A binder to this site on an HPr domain-containing protein from Eubacteriales has to cover exposed hydrocarbon while accommodating the polar groups around it. Helical leucines and isoleucines lie beside a loop serine, with aspartates, asparagines and lysines nearby. The structures here were modeled, so every effect on binding should be read as a prediction rather than a measurement.

Target sequence: MHKLKICFRQPEDITEFVDIVNQFEYDVDLKSGKNIVDAKSLLGVIAISKADGVELVIHSDECQELLDRLQSYARDRKIA

Starting antibody Fv: VH: QVQLQESGPGLVKPSETLSLTCTVSGSSLDGQFWHWVRQPPGKGLEGLGVIFNDVPLFYNSALMSRVTISKDNSKSQVSLKMSSLTAADTAVYYCARANKRDIMDVWGQGTTVTVSS VL: DIQMTQSPSSLSASLGDRVTISCSASQGSRHFFNWYQQKPDGTVKLLIYYASNLHSGVPSRFSGSGSGTDYTLTISSLQPEDIATYYCQQITINSITFGGGTKLEIK

Modelled complex:
């Protein structure tokens, strides 16, 4: 399970992010506090994007390609 | 098993405010998407808006100044309010649940609203 | 903001026929494109999600295809219970839009 803190800077980021995540078969979630949404859901990502501190959770041990494609949405640092 | 039941006034006068409720059984309201959709007579389906965890995500752009969607967890109810009604707002109104993938997989039976003098 | 064109607006076909319904959007992604069935009594059910995935309990005679802006719902062998109005739907960042509908009748 891999985690990445992210932010969206403009509305186009949300659509692009969701399109990228949908290219992968494994499950991906976004979390903010108690709220959890499916990162493959456009409505879900819109909903969570209104909250502070959004964290991506990838439910796969082998996800380096997805991590690499999502680096432009990383908030502070690359994933450890 | 999730079930949705819409209820409302049936007949409303122009310029008044429509208030509809969707009573949900078999599910909690949080963590899911609750839509309102309407269908004018002889016309297609028209989405009105969606709410998630007390946050309205967006409303139909043509209607957004008149529409409010809310929920009450203690009553297991999702509500629609629409102000400044006209005859064009005559329709069957549906509530629907979307699961976490934007899939509206449970629909209510619909409630008819007529706006007439 | 999305313009959705669904065709035909009505269709009459015989039992056993292959039926095709088309939907075009001004923008689109298959991930956000769904099909719904509305029975004559007004009951609405999900048929296809993400353009081509069959919803649980939907008969295998229903299928969906398409990408980009052009999408198709197909019924491979029309049955009596398929009398309904069919709607495509697209979800975008700014809207949830349905097509105008296709009313399907049996000859």
């Amino acid at each position: 399970m891999h985690k990445l803190k992210i932010c969206f800077r403009q509305p186009e980021d949300i659509t692009e992010f969701v399109d990228i995540v949908n290219q992968f078969e494994y499950d991906v979630d976004l979390k903010s506090g108690k709220n959890i949404v499916d990162a493959k859901s456009l409505l879900g990502v819109i909903a969570i994007s209104k909250a502070d501190g959004v964290e991506l959770v990838i439910h796969s041990d082998e996800c380096q390609e997805l991590l690499d494609r999502l680096q432009s949405y990383a908030r502070d640092r690359k994933i450890a | 098993q999730v079930q949705l039941q819409e209820s409302g006034p049936g007949l409303v006068k122009p310029s008044e405010t429509l208030s509809l409720t969707c009573t949900v059984s078999g599910s909690s309201l949080d963590g899911q998407f609750w839509h309102w959709v309407r269908q004018p007579p002889g016309k297609g389906l028209e989405g009105l808006g969606v709410i998630f965890n007390d946050v309205p995500l967006f409303y139909n752009s043509a209607l957004m100044s008149r529409v409010t969607i809310s929920k009450d967890n203690s009553k297991s109810q999702v509500s629609l309010k629409m102000s400044s009604l006209t005859a064009a707002d005559t329709a069957v109104y549906y509530c629907a649940r979307a699961n976490k993938r934007d899939i509206m997989d449970v629909w209510g039976q619909g409630t008819t609203v007529t706006v007439s003098s | 903001d999305i313009q959705m064109t669904q065709s035909p607006s009505s269709l009459s076909a015989s039992l056993g026929d292959r039926v095709t319904i088309s939907c075009s959007a001004s923008q689109g992604s298959r991930h956000f494109f769904n099909w719904y069935q509305q029975k004559p009594d007004g009951t609405v059910k999900l048929l296809i999600y993400y353009a081509s995935n069959l919803h649980s309990g939907v008969p295998s005679r229903f299928s969906g295809s398409g990408s980009g802006t052009d999408y198709t719902l197909t019924i491979s062998s029309l049955q009596p219970e398929d009398i309904a109005t069919y709607y495509c739907q697209q979800i975008t960042i700014n809207s949830i839009t349905f097509g105008g509908g296709t009313k399907l009748e049996i000859k």

HC and LC denote the binder's heavy and light chains, each numbered sequentially. In the starting model, both chains converged on target L43, while CDR-H3 reached target D38 through L43.

## Candidate 1: HC V55Y and D102L

HC V55 in CDR-H2 only grazed target K50. HC D102 in CDR-H3 hydrogen-bonded to target S41 and the backbone of L42 and L43. Together, the swaps were predicted to be severely damaging.

The tyrosine found no stable partner, and the leucine lay against target S41 and L43 without those bonds. A carboxylate can accept hydrogen bonds from hydroxyls and backbone amides, which leucine cannot, so this loss was the likelier cause.

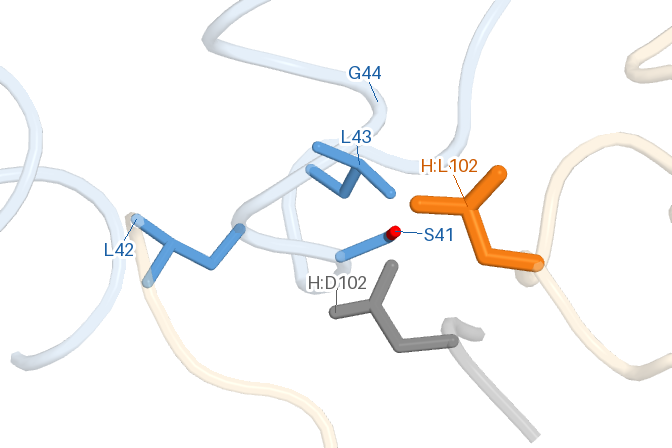
HC D102L near target S41, L42, L43 and G44, with the old side chain gray, the new one orange and target residues blue. The close-ups each come from a single predicted structure, whose polar contacts are dashed; the discussion ignores those that don't recur across predictions.

## Candidate 2: HC H35T and K100R

In the starting design, HC H35 in CDR-H1 brushed target L43, while HC K100 in CDR-H3 rested on D38 and bonded through its backbone to S41. The calculation favored this pair, which became the current lead.

The threonine made no lasting contact, and the arginine kept only the backbone bond. HC R101 no longer sat close to target K40, so reduced repulsion may have helped, though neither swap was isolated.

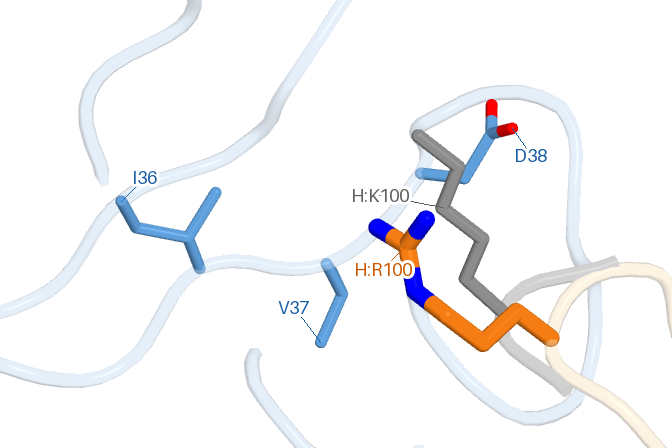
HC K100R beside target I36, V37 and D38.

## Candidate 3: HC F52S and V55I

Within CDR-H2, HC F52 lay against target A47, and HC V55 just reached K50. Replacing them was expected to reduce affinity.

The isoleucine now packed against target K50, but the serine lost touch with the target. Extra contact with a flexible lysine probably could not repay the loss of aromatic cover over alanine.

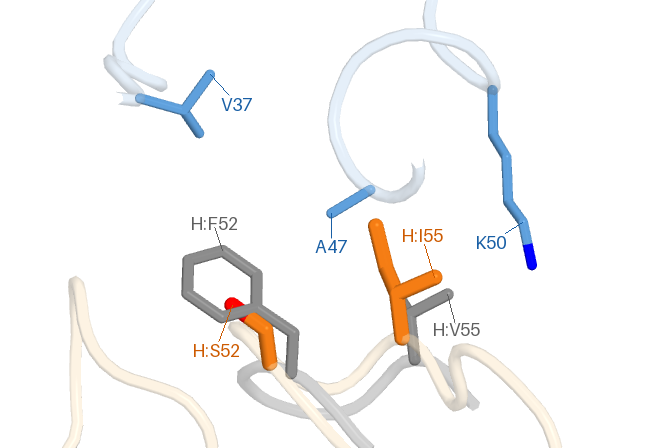
HC F52S and V55I with target V37, A47 and K50.

## Candidate 4: HC F33P and LC F32I

HC F33 in CDR-H1 covered target L43 and G44, and LC F32 in CDR-L1 covered V18, D19 and L42. This candidate was strongly disfavored by the calculation.

Proline retained only target L43 and isoleucine only L42, while HC R101 lost its salt bridge to target D38. Glycine leaves backbone exposed for a flat ring to cover, so losing HC F33 plausibly mattered, as might proline's backbone constraint.

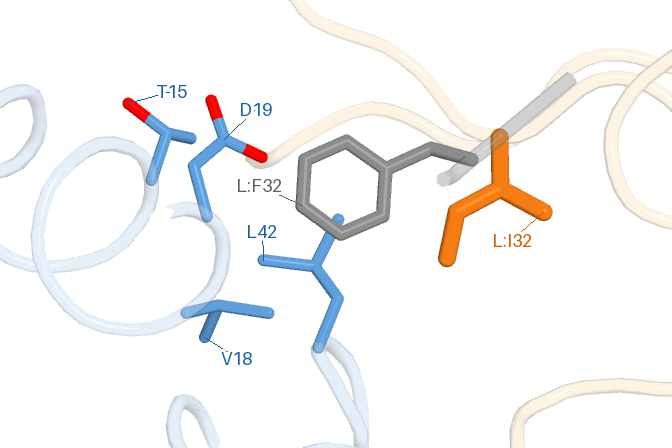
LC F32I near target T15, V18, D19 and L42.

## Candidate 5: HC R100E and D102R

These swaps reversed two CDR-H3 charges. HC R100 bonded through its backbone to target S41, and HC D102 held its network with S41, L42 and L43. A large loss of affinity was predicted.

The glutamate kept the backbone bond but brought negative charge near target D38, and the new arginine made no persistent contact. Repulsion and lost hydrogen bonds likely outweighed the few contacts gained elsewhere.

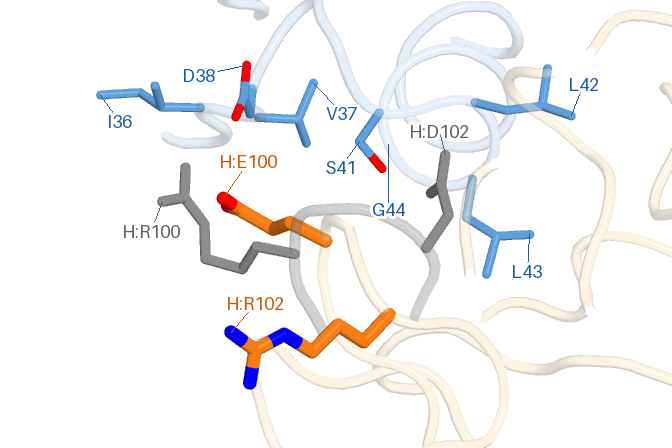
HC R100E and D102R with target D38, S41, L42, L43 and their neighbors.

## Candidate 6: LC S29A and F32S

In CDR-L1, LC S29 hydrogen-bonded to target D19, and LC F32 lay across V18, D19 and L42. The swaps were predicted to be tolerated, with no clear gain, and the current lead stayed.

Neither new residue engaged the target steadily. Apparently these contacts contributed little net benefit.

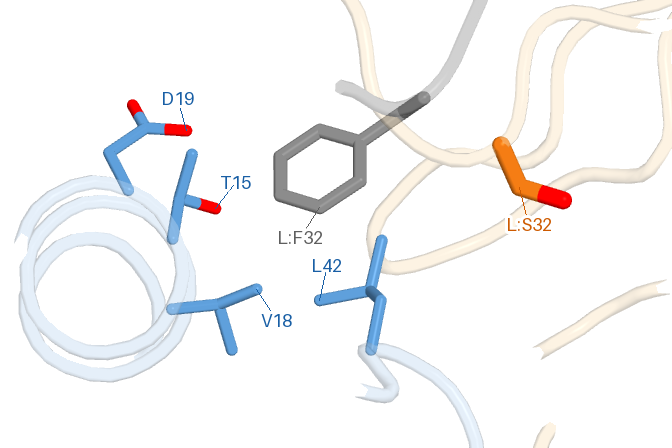
LC F32S beside target T15, V18, D19 and L42.

## Candidate 7: LC H31D and F32W

LC H31 leaned on target N22, next to LC F32 on V18, D19 and L42. The calculation disfavored the combination.

The aspartate disengaged, and the tryptophan kept target V18 and L42. Heavy-chain contacts also rearranged, with HC L57 and F58 leaving target L43. An acid near target D19 or the bulkier ring could have been responsible.

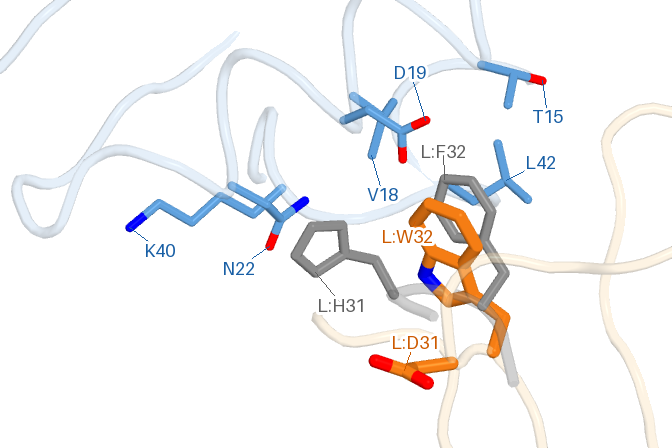
LC H31D and F32W near target V18, D19, N22 and L42.

## Candidate 8: HC I103W and LC I91Q

HC I103 in CDR-H3 had no regular target partner, whereas LC I91 in CDR-L3 touched target L43. Predicted to be advantageous, both swaps entered the current lead.

The glutamine still met target L43, and the tryptophan made no steady contact. Elsewhere, HC R100 gained a salt bridge to target D38, and LC Y50 a hydrogen bond to N22. The benefit may therefore have come indirectly, through loop positioning.

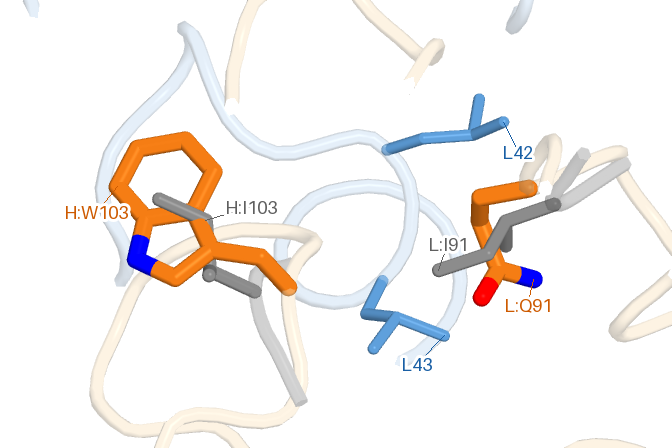
LC I91Q and HC I103W with target L42 and L43.

## Candidate 9: HC V55Q and LC Q91M

HC V55 now rested against target K50, and LC Q91 against L43. Affinity was expected to remain about the same, and neither swap was kept.

Methionine preserved the contact with target L43, suggesting that LC position 91 did not require an amide. HC Q55 only skimmed target K50. A new bond from the HC P56 backbone to that lysine may have offset LC Y50's departure from target N22.

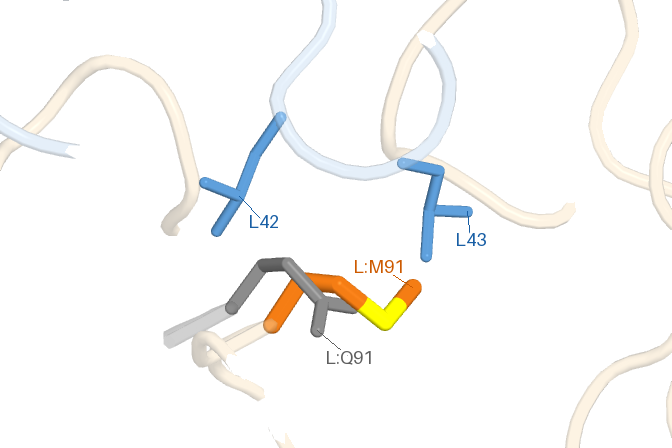
LC Q91M beside target L42 and L43.

## Candidate 10: HC F33I and LC I93T

HC F33 spanned target L43 and G44, while LC I93 in CDR-L3 bridged I14 and I46. The predicted effect was very damaging.

The new isoleucine missed target G44, and the threonine missed I14. Both swaps reduced nonpolar coverage, a plausible cost that could not be divided between them.

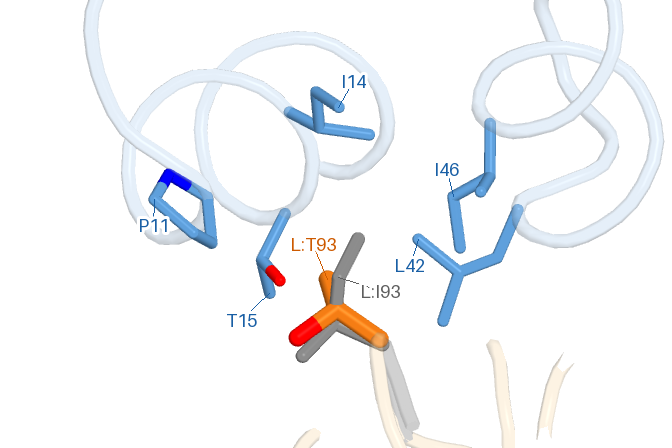
LC I93T among target P11, I14, T15, L42 and I46.

## Candidate 11: LC H31G and Q91I

LC H31 hydrogen-bonded to target D19 and touched N22, and LC Q91 contacted L43. This pair was predicted to be tolerated, leaving the current lead in place.

Glycine gave up the histidine's contacts, isoleucine kept target L43, and HC R100 gained a salt bridge to target D29. Neither original side chain seemed essential, although opposing effects could have canceled.

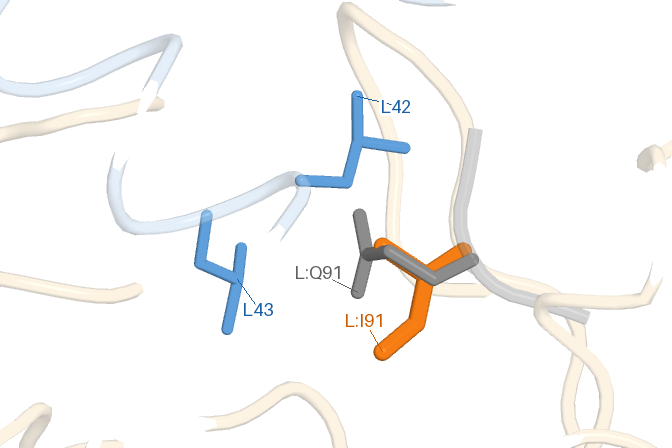
LC Q91I next to target L42 and L43.

## Candidate 12: HC R100Y and LC H31R

Each original residue engaged a target acid, HC R100 by a salt bridge to D38 and LC H31 by a hydrogen bond to D19. The swaps were expected to reduce affinity sharply.

Tyrosine kept the backbone bond to target S41 and lay on D38 without pairing its charge. LC R31 scarcely reached target D19. The lost ion pair probably contributed, despite a new one between LC R30 and target E16.

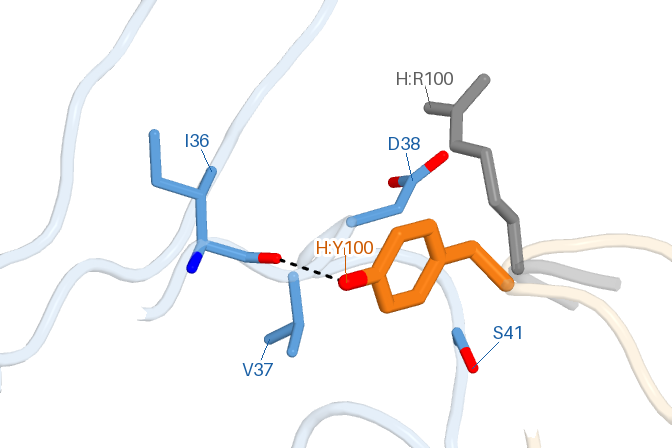
HC R100Y with target I36, V37, D38 and S41.

## Candidate 13: LC Y50D and T92P

LC Y50 in CDR-L2 touched and hydrogen-bonded to target N22, while LC T92 in CDR-L3 brushed L42 and I46. The calculation heavily disfavored this candidate.

The aspartate lost target N22, proline only grazed L42, and the bridge from HC R100 to target D38 disappeared. Either removing the tyrosine or constraining CDR-L3 might have unsettled the wider interface.

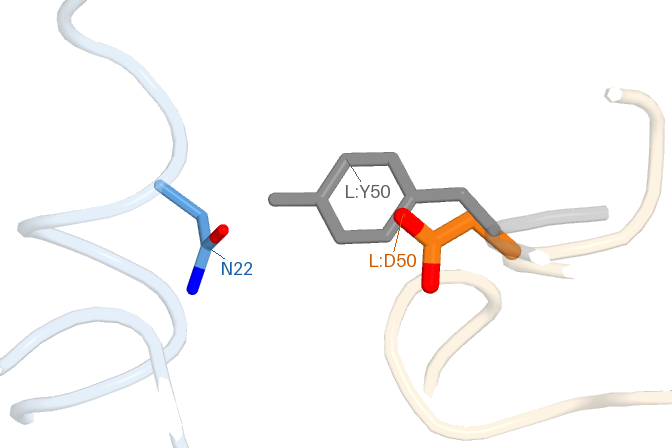
LC Y50D near target N22.

## Candidate 14: HC L57F and LC I93P

HC L57 in CDR-H2 nestled against target L43, I46 and A47, and LC I93 against I14 and I46. Expected affinity fell steeply.

Phenylalanine kept the leucine's partners and added target K50, but HC V50 and F58 lost L43. Proline contacted target P11 and L42 instead of the two isoleucines. Crowding by the ring or uncovering target I14 could explain the result.

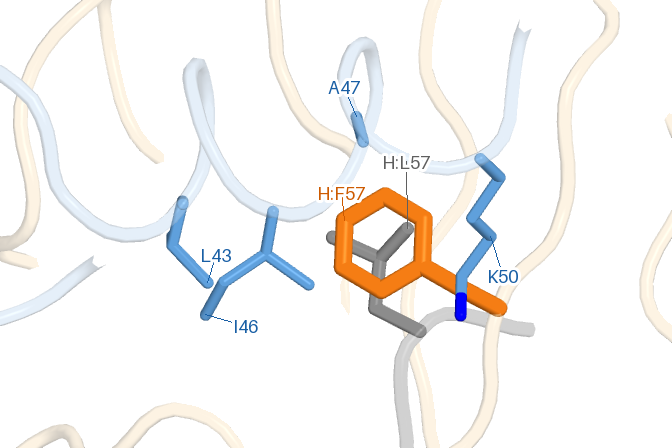
HC L57F among target L43, I46, A47 and K50.

## Candidate 15: LC H31S and F32Y

LC H31 engaged target D19 and N22, and LC F32 covered T15, V18, D19 and L42. These swaps were predicted to be highly damaging.

The serine lost contact, the tyrosine retained only target V18 and L42, and the binder shifted, losing the salt bridge between HC R100 and target D38. The added ring hydroxyl may have fitted poorly, though the serine could also have contributed.

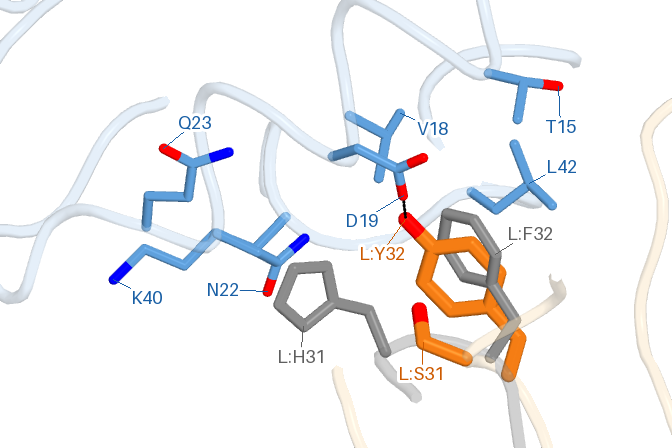
LC H31S and F32Y near target T15, V18, D19, N22 and L42.

## Candidate 16: HC A98S and LC F32S

HC A98 in CDR-H3 lightly touched target L43, while LC F32 lay over T15, V18, D19 and L42. The pair was expected to enhance affinity and was carried forward.

HC S98 only grazed target L43, and LC S32 only L42. HC N53 gained a hydrogen bond to target N35, but the contacts did not clearly explain the improvement.

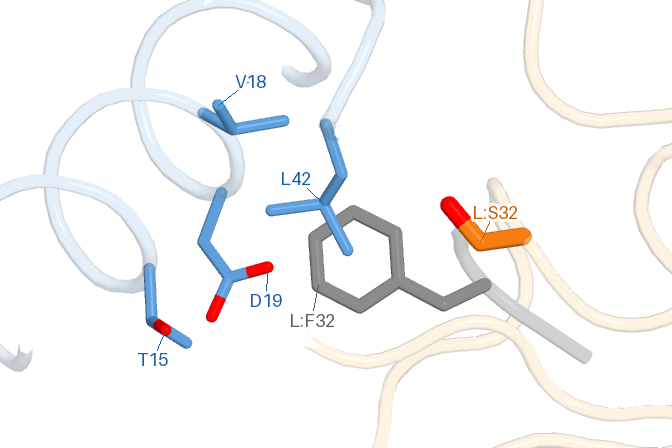
LC F32S with target T15, V18, D19 and L42.

## The resulting design and the site's preferences

Candidate 16 was the best overall, strongly favored by the calculation over the start, with a confidently modeled interface. It carried HC H35T, A98S, K100R and I103W, plus LC F32S and I91Q.

Final Fv: VH: QVQLQESGPGLVKPSETLSLTCTVSGSSLDGQFWTWVRQPPGKGLEGLGVIFNDVPLFYNSALMSRVTISKDNSKSQVSLKMSSLTAADTAVYYCARSNRRDWMDVWGQGTTVTVSS VL: DIQMTQSPSSLSASLGDRVTISCSASQGSRHSFNWYQQKPDGTVKLLIYYASNLHSGVPSRFSGSGSGTDYTLTISSLQPEDIATYYCQQQTINSITFGGGTKLEIK

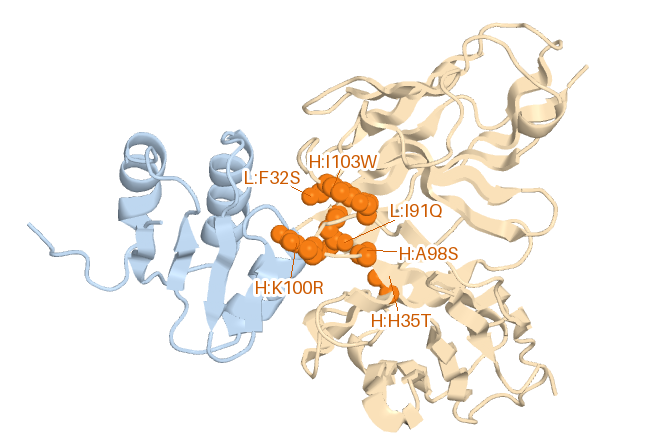
The final complex, with the target pale blue, the binder pale orange and side chains that differ from the start as orange spheres.

Because swaps came in pairs, single-position preferences remained inferences. The predictions favored nonpolar cover from HC F33 over target L43 and G44, HC F52 and L57 around A47, and LC I93 across I14 and I46. They also favored specific polar partners: a short carboxylate at HC 102 for target S41 and the adjoining backbone, a positive side chain at HC 100 for D38, and tyrosine at LC 50 for N22.

LC position 91 accepted isoleucine, glutamine or methionine, and LC 32 could shrink to serine. The predictions argued against larger rings at LC 32, prolines in the contacting loops, smaller side chains at HC 33, HC 52 or LC 93, and removing or reversing the charges at HC 100 and 102.